An antibody against the DUF2087 domain-containing protein from Micrococcales faced a mostly helical site where charged and polar side chains lay among leucines and alanines. The chemical problem was to bury nonpolar surface without leaving polar groups stripped of water and unpaired. All structures and outcomes here came from computation, and none from experiment.

Target sequence: MAPSDPGGLHWRRVLATLGNSHARTAYAQILLGAGLPELLPGVKEQQRSRALAALLASGLVEQRTPGGLVASETVFRELLAQQPRQPQTGPDRFLRLGRIVNYPANRAERRRLLERIAGEIAAPGEQLTEQQVNERLLDYADDVVLLRRYLVDFGLLQRTRSGSSYCLPPD

Starting antibody Fv: VH: EVQLVQSGAEVKKPGASVKVSCKASGYTFTNSDMHWVRQAPGQGLEWMGRIDPDDGNTNYAQKFQGRVTMTRDTSISTAYMELSRLRSDDTAVYYCARFFGRYWGQGTLVTVSS VL: QSVLTQPPSVSEAPRQRVTISCSGSSSNFGYYLVHWYQQLPGKAPKLLIYYNFFRAAGVSDRFSGSKSGTSASLAISGLQSEDEADYYCAADDFILFTSVFGGGTKLTVL

The two are predicted to dock like this:
């Protein structure tokens, strides 16, 4: 039995089972301690039988004793272990809900993050006061002075000679 | 008491069709699937298909797809199985059954001989 | 198309225990539910065990079912001469609404 099969069809069967309203209701009843005679009162025998069959076949429900039903304590943990998280790439890995969590130590990665931010806060040709720049940078960081300084130091935002306005560099 | 009473034995020639009936009593006919299972002489049980009597929906074993038709008449609580293009190896006892219940019909012998 | 394999025959002495196996060839067998039937000569089959391990009403507690991996088993304890019969497993695919029977096992009580 190769582990190369464990993630795809099995988790789909769990989701398909819980997508059925009778199976989902029966699962909740079993979680609360119901036995077989108490499942899905008033539901047709075929539909009750199919709901229980789906719960048993998916691994959501097990027999622990003769005639006893219990919800699996491990099925969700086992499914999660089969499908490790895929790591994020690019600037998004330094952002949470659109705000910087940390600045990359690598200069090229830091530049890509800053390039994105510069392009989001200003349009080509737009002239901004320092207050306007700070207000727009608040969406990205608590320390707007540091972020603005990075943008200028990386050449991604130009400050005029008087210091009264900012713009994106030409090109 | 629950009963499933099937039609009587049939003798058919190759190429003909047979239709076996199964009359249910003692329960609500539309609450339970009806299955058809056959058994050739000296052989094991072979599932043919099922019908949901409530809506008439069917599923057939692949071996019988295209030759079997399962129907029902809810007004008389009766299920039917029709097998067409009969061959000598279709000679068997044909049962109706509530597959998850406790009840089988008495069986209907269908003999196919030239 | 699923295939269920049963031994063609088993035998055991009275008052002993016997186990009848039912093995699936499909990797999906773990997701099927297994039923067991007894068939006496000349009679229609009788349901013993459904959904792997539930006994049907009126069936003696000498009969029990179990399932693991690609195999299911019917166990009969305290064998009696009236237990001589053919025994069939069946498996249901609840997604496709199809079923298949095993080839059957003849039980002899010596």
């Amino acid at each position: 039995m190769a582990p190369s099969d464990p993630g795809g069809l099995h988790w789909r069967r769990v989701l398909a089972t819980l997508g059925n309203s009778h199976a989902r209701t029966a699962y909740a009843q079993i979680l609360l301690g119901a036995g077989l005679p108490e499942l899905l009162p008033g539901v047709k025998e075929q539909q009750r039988s199919r709901a229980l069959a789906a719960l048993l076949a998916s691994g959501l429900v097990e027999q622990r004793t003769p005639g006893g039903l219990v919800a699996s304590e491990t099925v969700f943990r086992e499914l999660l272990a089969q499908q490790p998280r895929q790591p994020q790439t690019g600037p998004d890995r330094f952002l949470r809900l659109g705000r910087i969590v940390n600045y990359p130590a690598n200069r090229a990665e830091r530049r890509r993050l800053l390039e994105r931010i510069a392009g989001e806060i200003a349009a080509p040709g737009e002239q901004l006061t320092e207050q306007q720049v700070n207000e727009r940078l608040l969406d990205y960081a608590d320390d707007v002075v540091l972020l603005r300084r990075y943008l200028v130091d990386f050449g991604l935002l130009q400050r005029t000679r008087s210091g009264s306005s900012y713009c994106l560099p030409p090109d | 008491e629950v009963q499933l009473v099937q039609s009587g034995a049939e003798v058919k020639k190759p190429g003909a069709s047979v239709k076996v009936s199964c009359k249910a009593s003692g329960y609500t006919f539309t609450n339970s699937d009806m299955h058809w299972v056959r058994q050739a002489p000296g052989q094991g049980l072979e599932w043919m298909g099922r019908i949901d009597p409530d809506d008439g929906n069917t599923n057939y074993a692949q071996k019988f797809q295209g030759r079997v038709t399962m129907t029902r008449d809810t007004s008389i609580s009766t299920a039917y199985m029709e097998l067409s293009r009969l061959r000598s190896d279709d000679t068997a006892v044909y049962y109706c059954a509530r597959f998850f219940g406790r009840y089988w019909g008495q069986g209907t012998l269908v003999t196919v001989s030239s | 198309q699923s295939v269920l394999t049963q031994p063609p025959s088993v035998s055991e002495a009275p008052r002993q225990r016997v186990t009848i196996s039912c093995s699936g060839s499909s990797s999906n067998f773990g997701y099927y539910l297994v039923h067991w039937y007894q068939q006496l000569p000349g009679k229609a089959p009788k349901l013993l065990i459904y959904y792997n391990f539930f006994r049907a009403a009126g069936v003696s507690d000498r009969f029990s079912g179990s399932k693991s991996g690609t195999s299911a088993s019917l166990a009969i304890s305290g064998l009696q001469s009236e237990d001589e019969a053919d025994y069939y497993c069946a498996a249901d695919d609840f997604i496709l609404f199809t079923s298949v029977f095993g080839g059957g096992t003849k039980l002899t009580v010596l």

Numbering ran sequentially along each chain. Antibody residues are marked VH or VL, and unmarked residues belong to the target.

The first mutant was VH Ser32Gln + Arg50Tyr + Asp52His, in CDR-H1 and CDR-H2. The starting design could not be placed reliably on the target, so the old residues had no assignable contacts. The mutant underperformed it in silico, and its own placement was too uncertain to suggest why.

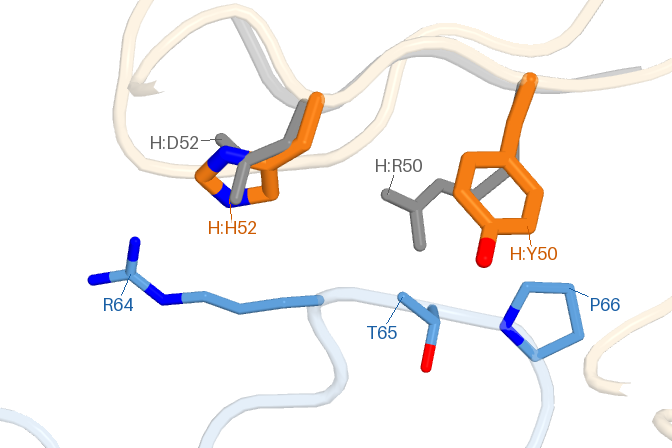
VH Arg50Tyr + Asp52His near target Arg64, Thr65 and Pro66, with the old binder overlaid on the new pose, old side chains gray, new ones orange and target residues blue. In every panel, a dashed line is a polar contact in that particular model; only those that persist from model to model count as bonds in the text.

VH Asp52Thr + VH Arg102Lys + VL Asn28Asp altered three loops of the starting design, again at residues without known partners. It was predicted to bind worse, and no dependable binding mode emerged.

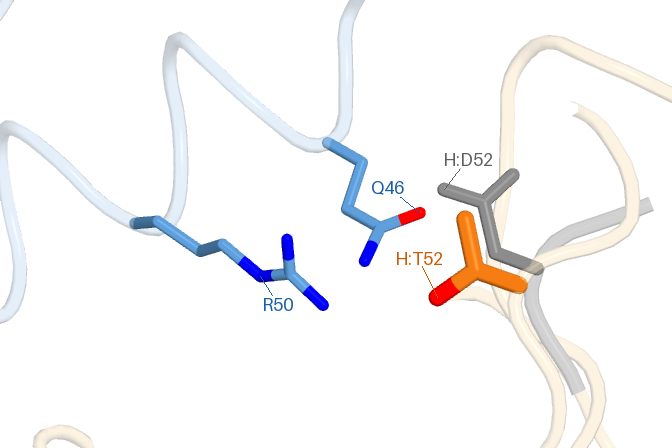
VH Asp52Thr near target Gln46 and Arg50.

VL Leu33Met exchanged a branched CDR-L1 side chain, its contacts also undefined, for a more flexible one. The mutation was expected to reduce affinity. The pose stayed unresolved, and the starting design remained the current lead.

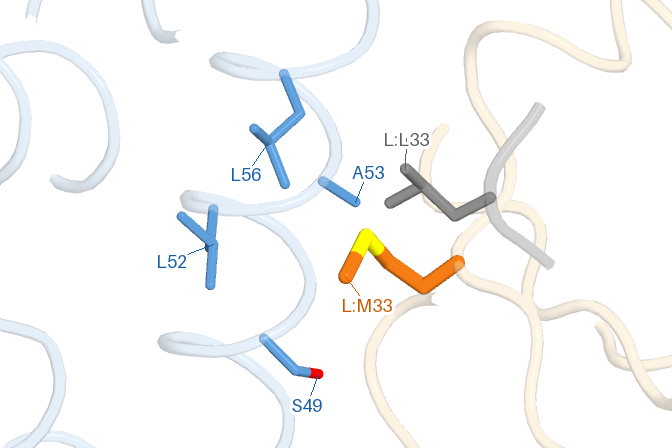
VL Leu33Met with target Ser49, Leu52, Ala53 and Leu56.

VH Met34Ile + VH Phe99Tyr + VL Phe97Asp changed residues in CDR-H1, CDR-H3 and CDR-L3 that had no established contacts. This mutant was predicted to bind far better and became the current lead, now with a well-defined pose. VH Tyr99 lay against target Glu45, Gln46 and Ser49 and hydrogen-bonded to the serine, while VL Asp97 formed a salt bridge with Arg50. VH Ile34 made no consistent contact. The added hydroxyl and carboxylate plausibly fixed the antibody's position along the helix in a way that phenylalanines could not, although no single mutation could be credited.

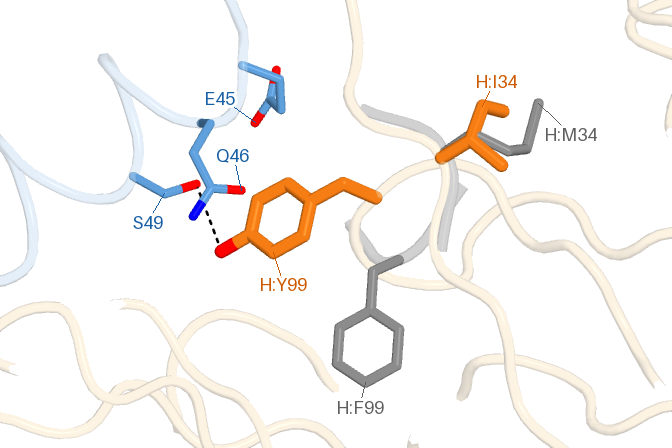
VH Phe99Tyr + Met34Ile with target Glu45, Gln46 and Ser49, the old binder overlaid on the new pose.

VL Tyr50Leu replaced a framework ring that rested on target Leu36. It underperformed the current lead by a wide margin in silico. The new leucine found no stable contact, the pose shifted, and VL Leu33 left Ser49 as VH Phe100 moved against it. Hydrophobicity alone was apparently no substitute for the ring's reach and flat face.

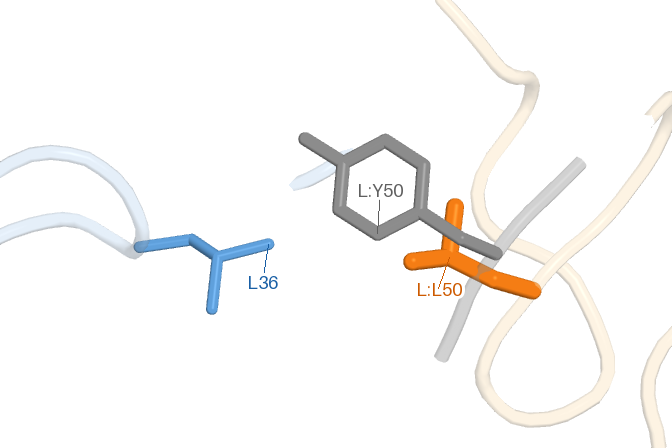
VL Tyr50Leu beside target Leu36.

Next came VH Thr30Ile + Asn31Tyr + Asp52Tyr. VH Thr30 had grazed target Lys44, VH Asn31 had shared a backbone-to-backbone hydrogen bond with Glu45, and VH Asp52 had formed a salt bridge with Lys44. Predicted binding was far worse, and the mutant could no longer be placed reliably. Losing a charge pair while adding two bulky rings was a likely cause, but the effects were not separated.

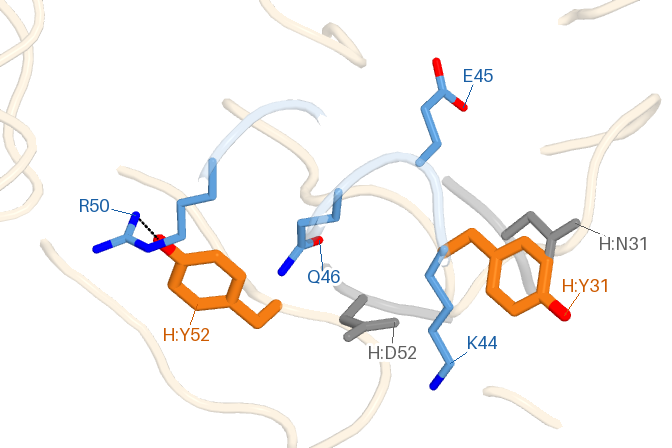
VH Asn31Tyr + Asp52Tyr with target Lys44, Glu45, Gln46 and Arg50.

VH Ser32Tyr enlarged a CDR-H1 residue that only just reached target Glu45. It outperformed the current lead in silico and was kept. The ring packed against Glu45, probably covering the glutamate's methylene groups as serine could not. That seemed to outweigh the loss of hydrogen bonds from VL Tyr51 to Ser49 and Gln63.

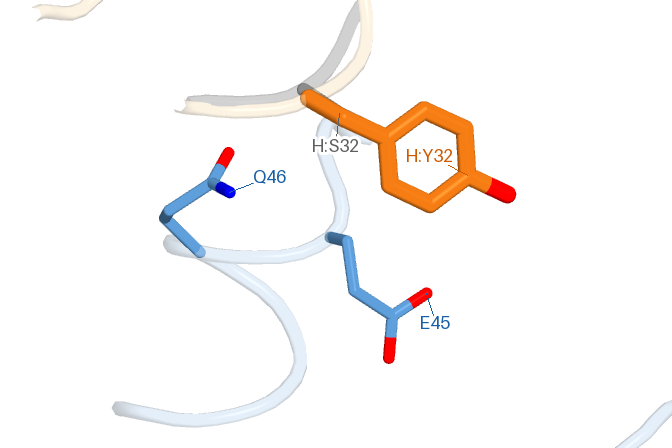
VH Ser32Tyr beside target Glu45 and Gln46.

VH Asn57Ile changed a CDR-H2 residue with no persistent target contact. Predicted affinity was about the same, and the mutation was not kept. Isoleucine also stayed clear of the target, which presumably explained the indifference.

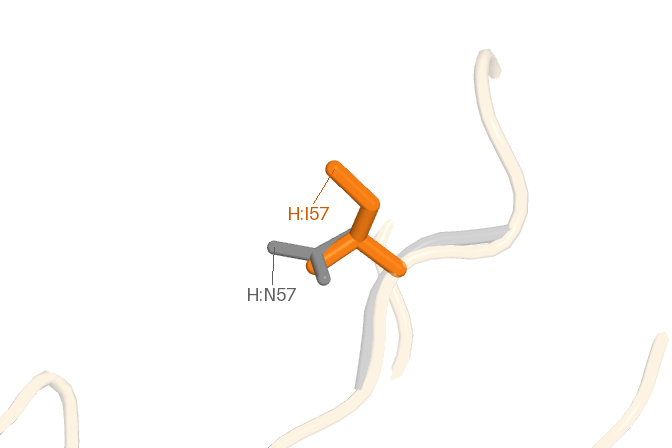
VH Asn57Ile, with the old binder overlaid on the new pose and no target residue near enough to draw.

VL Tyr31Asp replaced a CDR-L1 tyrosine that hydrogen-bonded to target Arg13 and lay against both Arg13 and Ala57. The mutation was expected to enhance affinity and joined the current lead. Aspartate formed a salt bridge with Arg13, suggesting that this arginine was better served by an opposite charge than by a neutral ring.

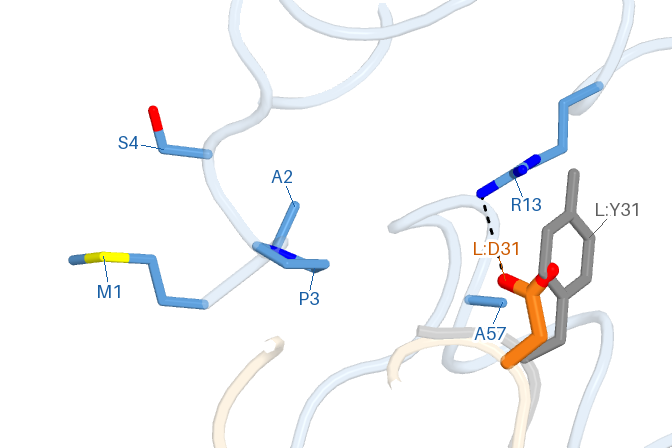
VL Tyr31Asp with target Arg13, Ala57 and the target's N-terminal residues.

VH Tyr32Ser + Tyr99Phe restored two starting residues. Both tyrosines had touched target Glu45, and VH Tyr99 had also contacted Gln46 and hydrogen-bonded to Ser49. The mutant was predicted to bind far worse. VH Ser32 hydrogen-bonded to Glu45 and VL Tyr51 regained its bond to Ser49, but VH Phe99 touched only Glu45. VH Phe100 also lost Glu45, and VL Leu33 lost Ser49. The hydroxyl of VH Tyr99 may have helped seat the helix, though undoing the earlier gain at VH 32 probably contributed too.

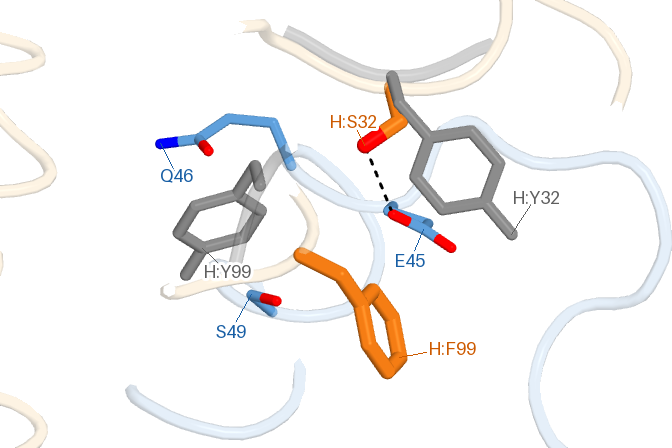
VH Tyr32Ser + Tyr99Phe with target Glu45, Gln46 and Ser49.

VL Phe54Tyr added a hydroxyl to a CDR-L2 ring nestled against target Leu36 and Leu69. In silico it underperformed. Yet the tyrosine kept both leucine contacts and hydrogen-bonded to the Gly67 backbone, while VL Tyr51 and VL Asn52 gained bonds to Gln63. The contacts did not explain the result; one possibility was the cost of desolvating a hydroxyl beside a nonpolar patch.

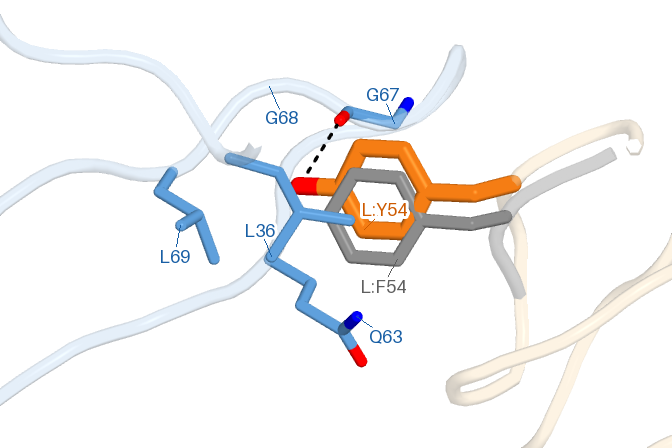
VL Phe54Tyr among target Leu36, Gln63, Gly67, Gly68 and Leu69.

VH Asp54Glu + VH Tyr99Thr + VL Tyr51Leu altered three contact residues. VH Asp54 had paired with target Lys44, and VH Tyr99 had covered Glu45, Gln46 and Ser49. VL Tyr51 had lain against Leu36, Ser49 and Leu52 while hydrogen-bonding to Glu45. The combination was expected to reduce affinity sharply. VH Glu54 preserved the salt bridge, but VH Thr99 hardly reached Glu45, and VL Leu51 packed only against Leu36, adding a backbone hydrogen bond to Gln63. The pose moved, and VH Asn31, VL Leu33 and VL Phe94 lost contacts. Removing two rings likely left the helix poorly supported.

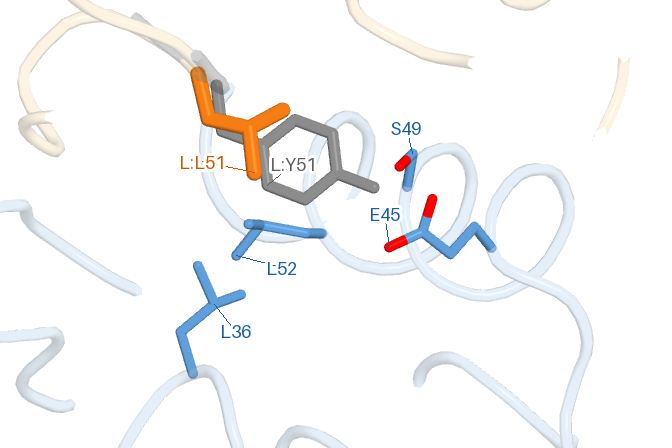
VL Tyr51Leu with target Leu36, Glu45, Ser49 and Leu52.

VH Phe100Pro + VL Gly30Ala replaced a CDR-H3 ring that leaned on target Glu45 and a CDR-L1 glycine that skimmed Ala57. The mutant was predicted to bind better and became the current lead. Both new residues only brushed those same partners, and VH Tyr99 lost its contact with Gln46, so contacts did not account for the gain. Proline and alanine both restrict backbone motion, and either might have steadied its loop.

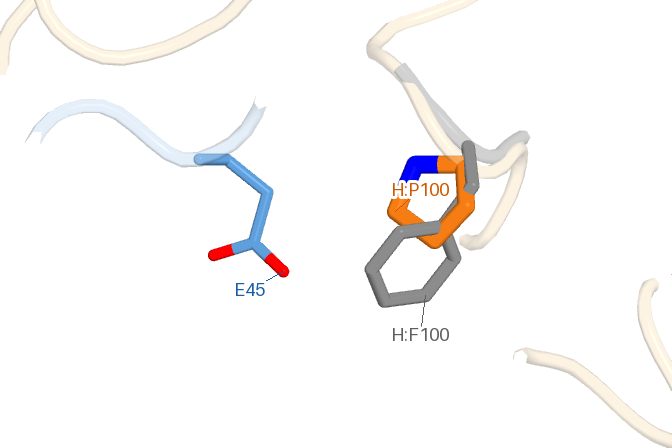
VH Phe100Pro beside target Glu45.

VL Leu33Tyr enlarged a side chain that fitted against target Ser49 and Ala53. It underperformed heavily in silico. The antibody adopted a different pose, with the tyrosine against Arg13. The space over those two small helix residues was probably too tight for a ring.

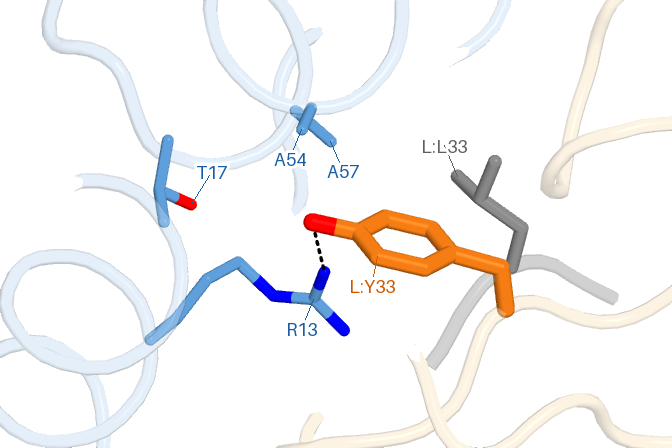
VL Leu33Tyr with target Arg13, Thr17, Ala54 and Ala57, the old binder overlaid on the new pose.

VH Asp33Leu removed the charge from a CDR-H1 residue in contact with target Gln46. Affinity was expected to fall. Leucine made the same contact, leaving the cause unclear, although a nonpolar group may have been a poorer neighbour for the glutamine amide.

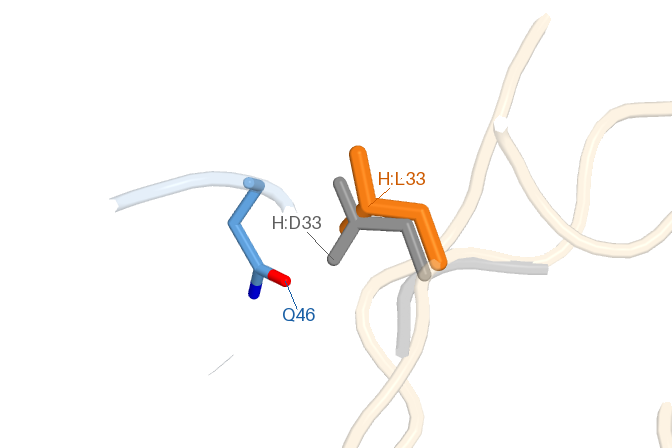
VH Asp33Leu beside target Gln46.

VH Tyr32Lys + VH Tyr99Thr + VL Phe54Met replaced rings that had touched, respectively, target Glu45, Glu45 with Ser49, and Leu36 with Leu69. The mutant was predicted to bind far worse. VH Lys32 sat near the like-charged Arg48, VH Thr99 kept Glu45 but lost Ser49, and VL Met54 traded Leu69 for Gly67. VL Tyr51 gained a hydrogen bond to Ser49, but VH Asn31 lost its backbone bond and VL Asp31 came away from Ala57. Repulsion and reduced aromatic packing probably shared the blame.

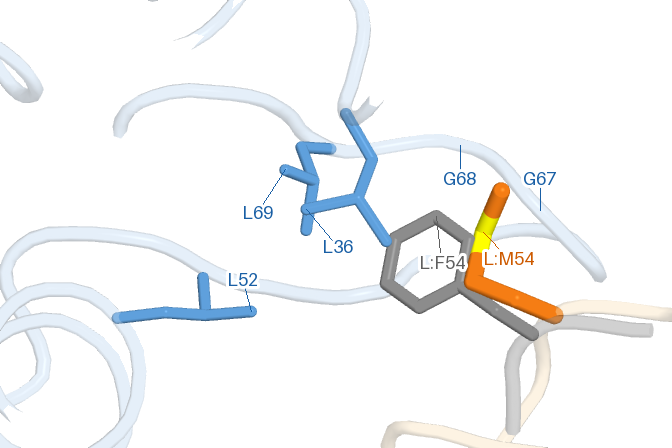
VL Phe54Met among target Leu36, Leu52, Gly67, Gly68 and Leu69.

VH Thr30Asp put an acid where threonine had lightly touched target Lys44. The mutant roughly matched the current lead in silico and was not adopted. Aspartate made the same glancing contact without a salt bridge, perhaps because VH Asp52 and VH Asp54 already engaged the lysine.

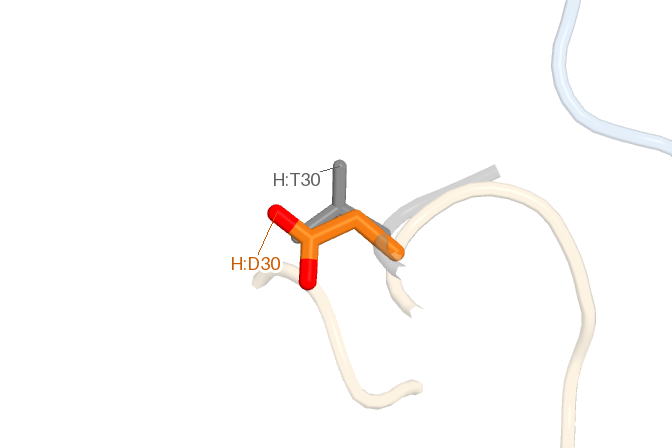
VH Thr30Asp, with no target residue near enough to draw.

The best design carried VH Ser32Tyr + Met34Ile + Phe99Tyr + Phe100Pro and VL Gly30Ala + Tyr31Asp + Phe97Asp. It was predicted to bind far better than the start, through a confidently modelled interface.

Final sequence: VH: EVQLVQSGAEVKKPGASVKVSCKASGYTFTNYDIHWVRQAPGQGLEWMGRIDPDDGNTNYAQKFQGRVTMTRDTSISTAYMELSRLRSDDTAVYYCARYPGRYWGQGTLVTVSS VL: QSVLTQPPSVSEAPRQRVTISCSGSSSNFADYLVHWYQQLPGKAPKLLIYYNFFRAAGVSDRFSGSKSGTSASLAISGLQSEDEADYYCAADDFILDTSVFGGGTKLTVL

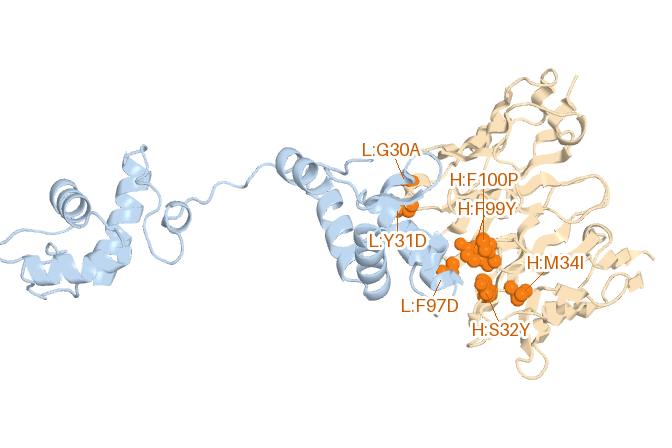
The final complex, with the target pale blue, the antibody pale orange and side chains that differ from the start as orange spheres.

Overall, the predictions favored acids facing the target's basic residues: VL Asp31 at Arg13, VL Asp97 at Arg50, and VH Asp52 and VH Asp54 at Lys44. Along the helix, they favored VH Tyr32 over Glu45, VH Tyr99 bonded to Ser49, aspartate at VH 33 beside Gln46, and a compact leucine at VL 33 over Ser49 and Ala53. The VH Asn31 backbone and VL Phe94 added further contacts there. The patch of Leu36, Leu52, Leu56 and Leu69 was covered by aromatic rings, from VL Tyr50, VL Tyr51, VL Phe53 and VL Phe54. Proline at VH 100 and alanine at VL 30 were favored as a pair.

The predictions disfavored replacing the ring at VL 50 with leucine, crowding VL 33, adding a hydroxyl at VL 54 and making VH 33 nonpolar. They also disfavored combinations that removed VH Tyr99, VL Tyr51 or VH Asp52, or brought a positive charge near Arg48. Matched charges and well-fitted rings were better guides to predicted affinity than extra hydrogen bonds alone.